An arginine marks the spot where a strand of this Streptomyces NAD(P)H-dependent oxidoreductase gives way to a loop. That strand and its surroundings were the site for a 75-residue minibinder.

Target sequence: MLGSAREGGVTESLARRAAEGLPAGAECSWHQLSGLRFSGESASGAEGDEEACLKATLEHSDIVIVSPLYWYSVSAQTKLYLDHWATWMMRPDLRFRDRMRGKTLWAVSTFARGGAQDAEPLVGMLQRTARYLDMTWGGALLHRARSNGHLADPDARLHAESFFAAAPESP

Starting binder: MKLKEAIEEAKEIHKEAKEKGDAALVDVDFEEDENGEKVVNMEAYYFINNKNKEKIRKAFEEIIEELEKIEKEES

Backbone model:
Amino acid sequence: MLGSAREGGVTESLARRAAEGLPAGAECSWHQLSGLRFSGESASGAEGDEEACLKATLEHSDIVIVSPLYWYSVSAQTKLYLDHWATWMMRPDLRFRDRMRGKTLWAVSTFARGGAQDAEPLVGMLQRTARYLDMTWGGALLHRARSNGHLADPDARLHAESFFAAAPESP
Amino acid sequence: MKLKEAIEEAKEIHKEAKEKGDAALVDVDFEEDENGEKVVNMEAYYFINNKNKEKIRKAFEEIIEELEKIEKEES
Repeated sequence: MLGSAREGGVTESLARRAAEGLPAGAECSWHQLSGLRFSGESASGAEGDEEACLKATLEHSDIVIVSPLYWYSVSAQTKLYLDHWATWMMRPDLRFRDRMRGKTLWAVSTFARGGAQDAEPLVGMLQRTARYLDMTWGGALLHRARSNGHLADPDARLHAESFFAAAPESP
Repeated sequence: MKLKEAIEEAKEIHKEAKEKGDAALVDVDFEEDENGEKVVNMEAYYFINNKNKEKIRKAFEEIIEELEKIEKEES
């Protein structure tokens, strides 16, 4: 499962490149977190947004958080999704904690300035989240773009494809 | 940046990532600036807690060696 905070952004492009390295037959679903409605009450027809995210979260062996580095962490929309894990834990019918156990959590992030240490809070937050739920921390892929640069596609693809080389567990 | 500077920065990225127990890599494009001088555009990728870190580190060393060959040929 791949959750993205912004459609069409550089971070999403990097994550899609990394997913090209997945073994044939791996199932990958993409969920845009921007625009999702996580209110406690759905006004009409909108109850599917939360339920679709919940279903995808529970049905996949690997969850990839795809977010730009905003103030050393994930985007607000990504954080909102993660906050719903707590809500889902409070529903005994879901058995959320039991069903999350053993899944692998990964991150993909991008930033324009600074160094890899600026992403340590993002990584630390996700590592702690995984630990709390008895998940495996799979690791992170961080991309530092030049301030005036553009993404060079061929070589970036080759290296991004190595990110999941340990072949995430599928069905 | 100049190729020589890019090589120095790439080596520093590689060293710093290894010191933290991780791996890194760069992607390099050759361009010309406003004055017609050769410059390098370089982007960095960091692989945190990656099981393939040794393979990635070796690939980075190969990239650095190739850049050094190019720089040597231009000197």

Every structure and outcome here was computed, and none was measured in a laboratory.

The arginine is R144. In the starting model, the binder's second strand paired with the target's through backbone hydrogen bonds: A44 to R144, Y46 to L142 and I48 to A140. Below, L14 and all residues numbered above 100 belong to the target, and the rest to the binder. Each variant was built on the running best and compared with it.

## Variant 1: E9W/N41Y

E9W/N41Y was computed to be unfavorable. E9, on the binder's first helix, had formed a salt bridge with R144, whereas tryptophan only rested against it. On the second strand, N41 had packed against R146, which tyrosine hardly reached. Losing the charge pair may have contributed.

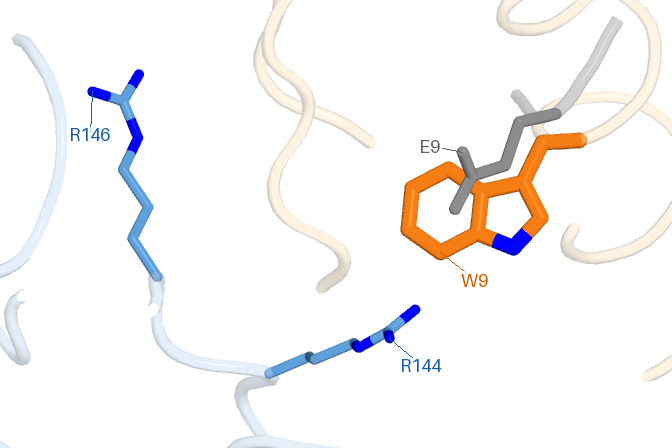
E9W near R144 and R146, with the old side chain in gray, the new one in orange and target residues in blue. Here and below, any dashes link polar atoms that lie close in one sampled model; the description keeps to bonds found in a majority of the models.

## Variant 2: A44R/F47G

The calculation strongly disfavored A44R/F47G, leaving no reliable bound structure. Arginine put a positive charge opposite R144, while glycine removed the ring that had lain against L141, H159 and F163. Either could have upset the strand pairing.

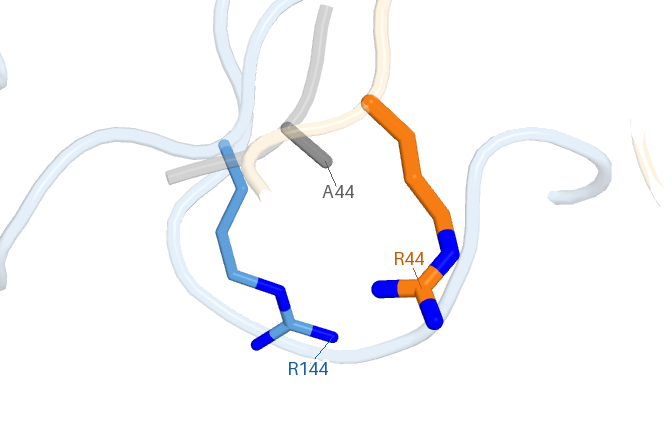
A44R beside target R144.

## Variant 3: M1D/A44Y

M1D/A44Y was also strongly disfavored, and its placement was uncertain. M1 had made no lasting target contact, so the likelier culprit was tyrosine, perhaps too bulky where the backbone paired with R144.

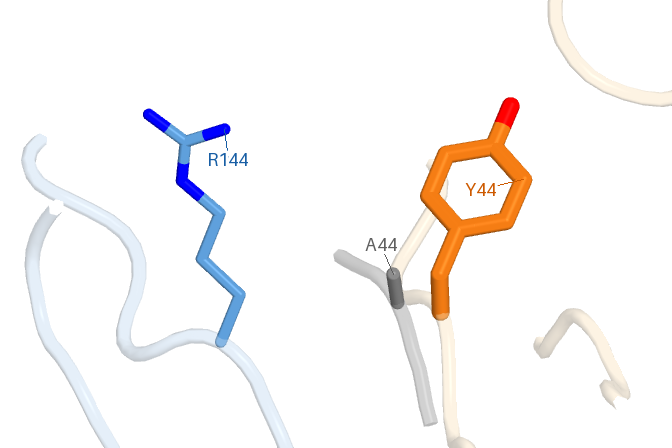
A44Y beside target R144.

## Variant 4: E31N/K51L

E31N/K51L was computed to be very unfavorable, with no dependable binding geometry. E31, on the first strand, had no persistent target contact, and the loop residue K51 only grazed A166. These contacts did not explain the loss.

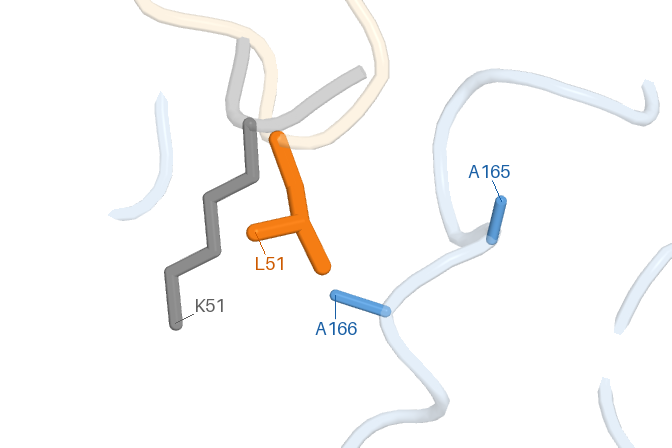
K51L near target A165 and A166, with the variant overlaid on the earlier design's pose.

## Variant 5: M1F/I63V

The calculation disfavored M1F/I63V. Neither residue at position 1 engaged the target, and shortening I63 on the second helix removed only a faint touch on H159. New contacts appeared, including a V26 backbone hydrogen bond to H159, leaving the decline without a clear cause.

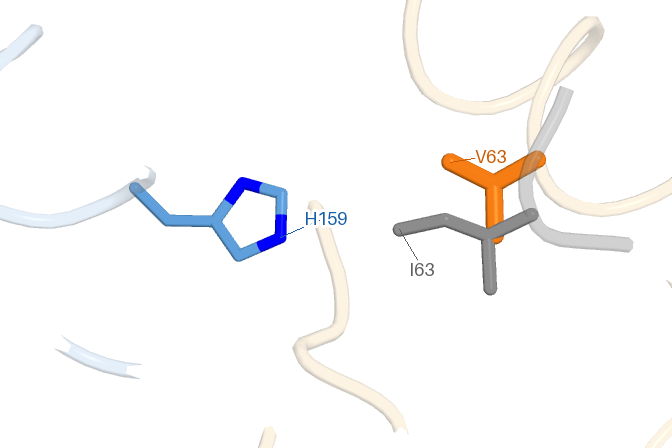
I63V near target H159.

## Variant 6: D29E/E43R

D29E/E43R came out as highly unfavorable, and the binder could not be placed reliably. D29, on the first strand, had only brushed A152, but E43 on the second had hydrogen-bonded to H143. Reversing its charge near R144 and R146 plausibly caused repulsion.

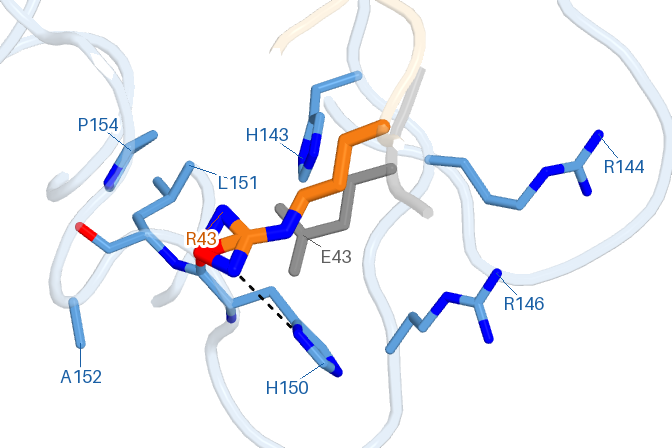
E43R among target residues including H143, R144 and R146.

## Variant 7: N41E/E43M

N41E/E43M was disfavored by the calculation. E41 packed against R146 as asparagine had, without forming a salt bridge. M43 lay against R146 and A152 but gave up the hydrogen bond to H143, and greasy contact may have been a poor substitute.

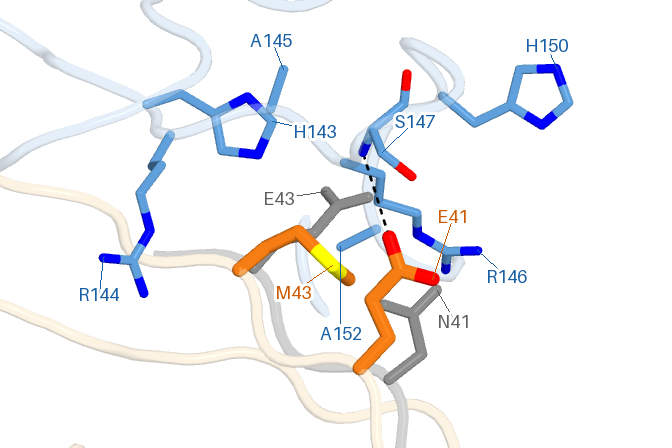
E43M and N41E near target H143, R146 and A152.

## Variant 8: D27I/N41W/I48G

For D27I/N41W/I48G, the computed effect was very unfavorable, and no trustworthy complex emerged. D27 on the first strand had skimmed A152, D155 and A156, and N41 had met R146. Glycine removed I48's packing against A140 and L142 and probably loosened the strand, though the three effects could not be separated.

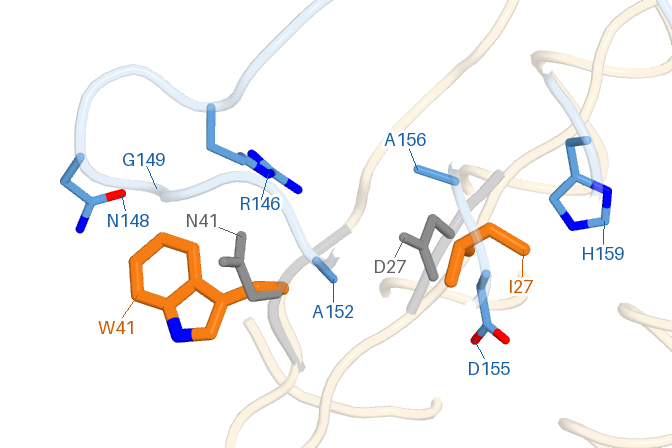
N41W and D27I near target R146, D155 and A156, with the variant overlaid on the earlier design's pose.

## Variant 9: A44V/Y46D

The calculation weighed heavily against A44V/Y46D and gave no settled binding position. Valine added bulk opposite R144. Aspartate replaced a ring that had packed against F111, A116 and L142, and a charge would be expected to suit that hydrophobic patch poorly.

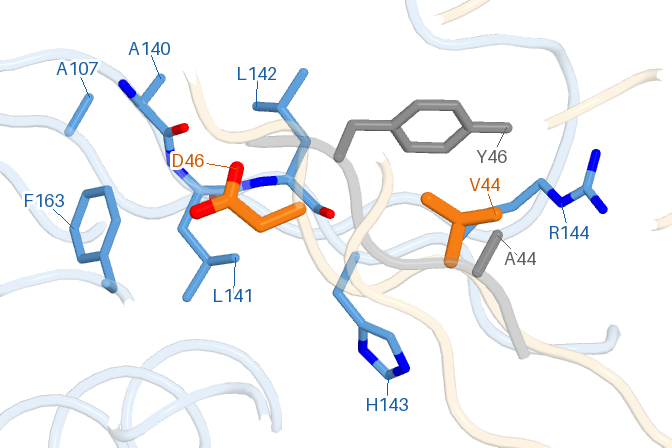
Y46D and A44V along the target strand from A140 to R144, with the variant overlaid on the earlier design's pose.

## Variant 10: E9D/I63K

E9D/I63K was computed to be favorable and became the running best. The shorter D9 kept the salt bridge with R144, K63 lost isoleucine's marginal contact with H159, and Y45 gained packing against L141. These small shifts did not reveal which mutation helped.

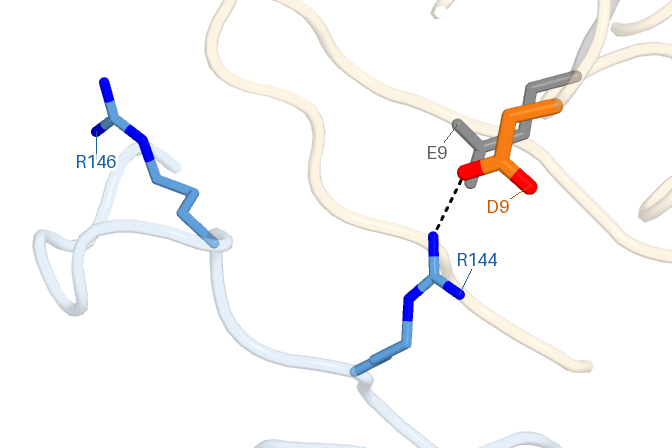
E9D near target R144 and R146.

## Variant 11: L25V/E43I

L25V/E43I was strongly disfavored by the calculation. On the first strand, V25 still met H159, as leucine had. I43 packed against H143 and R146 but lost glutamate's hydrogen bonds to H143 and the A152 backbone. The D9–R144 salt bridge and N49's bond to the W137 backbone also disappeared. As with methionine, a nonpolar residue seemed ill-suited to position 43.

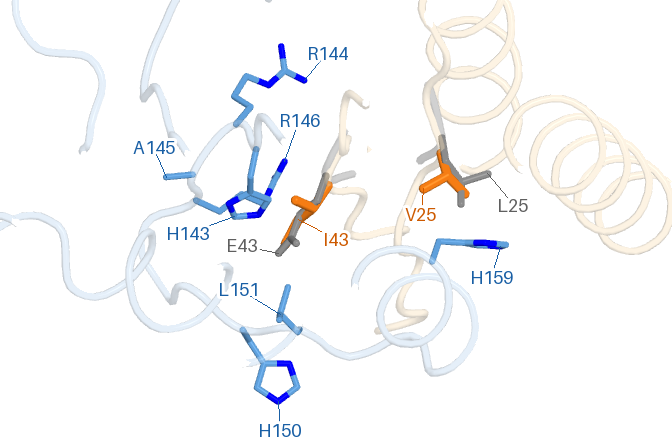
E43I and L25V near target H143, R146 and H159.

## Variant 12: E43S/A44V

The calculation favored E43S/A44V, and both mutations were carried forward. Serine kept a hydrogen bond to H143 and touched R146, while valine preserved the backbone pairing with R144 and added side-chain packing. N50 gained a bond to the F163 backbone, although the D9 salt bridge was lost. Valine's tolerance here suggested that Y46D had been the main problem in variant 9.

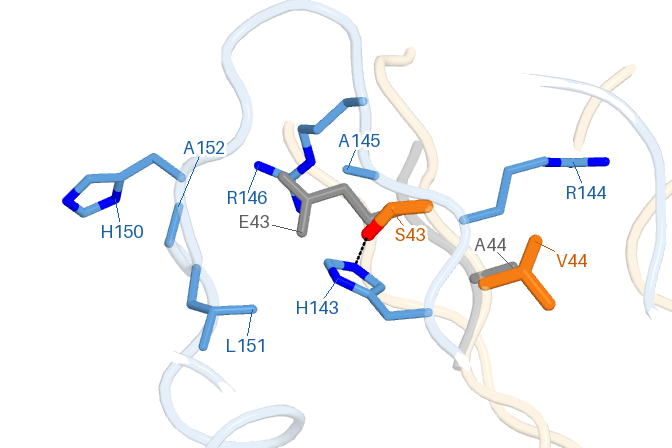
E43S and A44V near target H143, R144 and R146.

## Variant 13: D29Y/N41D/V44A

D29Y/N41D/V44A was computed to be favorable and became the running best. Y29 traded aspartate's salt bridge with R146 for packing against R146 and D153, plus a hydrogen bond to D153. D41 added its own salt bridge to R146 and hydrogen-bonded to the side chain and backbone of S147. E31 also paired with R146, and D27 bonded to H159. Alanine at 44 kept the backbone pairing but lost valine's packing. The richer network around R146 probably drove the gain, though no mutation was tested alone.

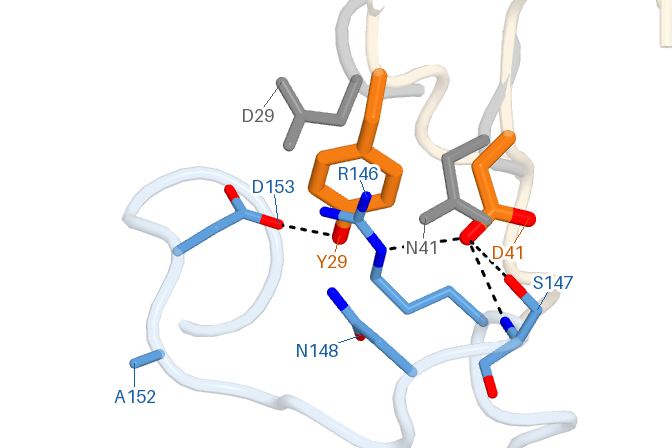
N41D and D29Y near target R146, S147 and D153.

## Variant 14: K20N/N52I

K20N/N52I proved very unfavorable in the calculation. Asparagine on the first helix lost K20's salt bridge with E120. In the loop, I52 packed against S162 and A166 but lacked N52's hydrogen bond to the A165 backbone. Either polar anchor, or both, may have mattered.

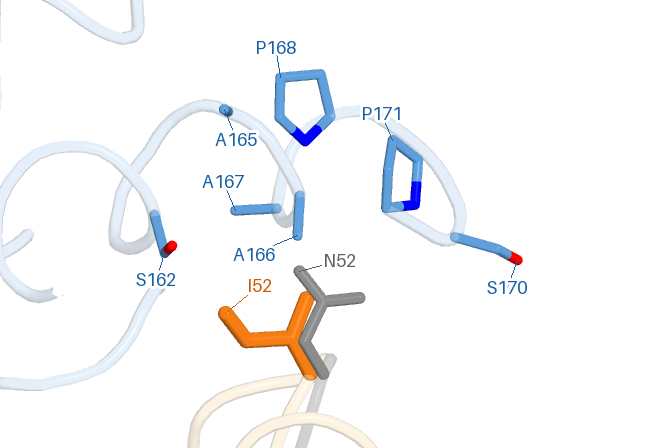
N52I near target S162, A165 and A166.

## Variant 15: A44D/Y45S

The calculation disfavored A44D/Y45S. D44 kept the backbone pairing and added a salt bridge with R144, while S45 hydrogen-bonded to H143 and H159. However, tyrosine's packing against L14, L141, H143 and A156 vanished, as did D41's bonds to S147. The new polar contacts apparently could not make up for those losses.

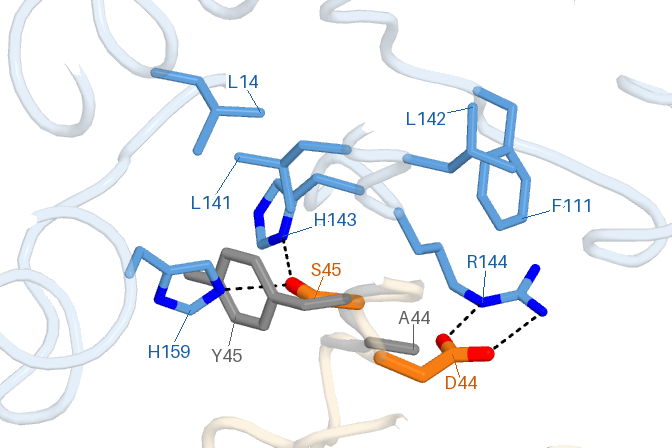
Y45S and A44D near target L14, L141, H143, R144 and H159.

## Variant 16: L25I/Y46R

L25I/Y46R was computed to be unfavorable. I25 retained the contact with H159. R46 kept the backbone bond to L142 and packed against A116 and L142, but lost tyrosine's contact with F111. N52's bond to A165 also went. As with aspartate, a charged residue seemed a poor match for this patch.

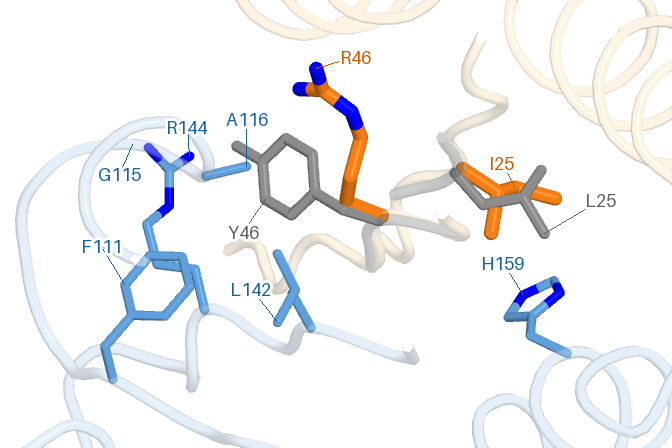
Y46R and L25I near target F111, A116, L142 and H159.

## The final design and what the target wants

Variant 13 was the best overall, predicted to be far better than the start and modelled with a confident interface. It carried E9D/D29Y/N41D/E43S/I63K.

Final binder: MKLKEAIEDAKEIHKEAKEKGDAALVDVYFEEDENGEKVVDMSAYYFINNKNKEKIRKAFEEKIEELEKIEKEES

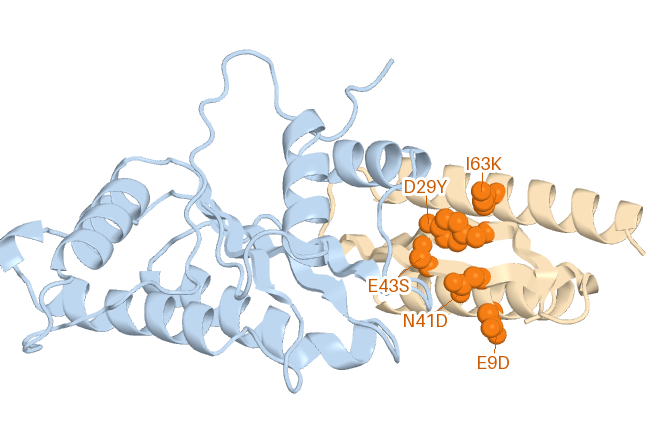
The final complex, with the target in pale blue, the binder in pale orange and side chains that differ from the start as orange spheres.

The predictions favored a binder strand paired with target A140, L142 and R144 and lined with large hydrophobic side chains. Y45 lay against L14, L141, H143, A156 and H159, Y46 against F111, A116 and L142, F47 against L141, H159 and F163, and I48 against A140 and L142. Position 44 did best with alanine or valine.

Around R146, the calculation favored the acids D41 and E31 together with Y29. Position 43 did best with serine or glutamate, suggesting a preference for a polar, non-basic side chain, although serine's bond to H143 was absent from the final model. At the edges, the favored designs kept K20 opposite E120, and N49, N50 and N52 within hydrogen-bonding reach of the target backbone.

The predictions argued against glycine at 47 or 48, serine at 45, charge at 46, arginine or tyrosine at 44, and nonpolar or positive residues at 43. Every variant combined mutations, so these preferences remain inferences about individual positions.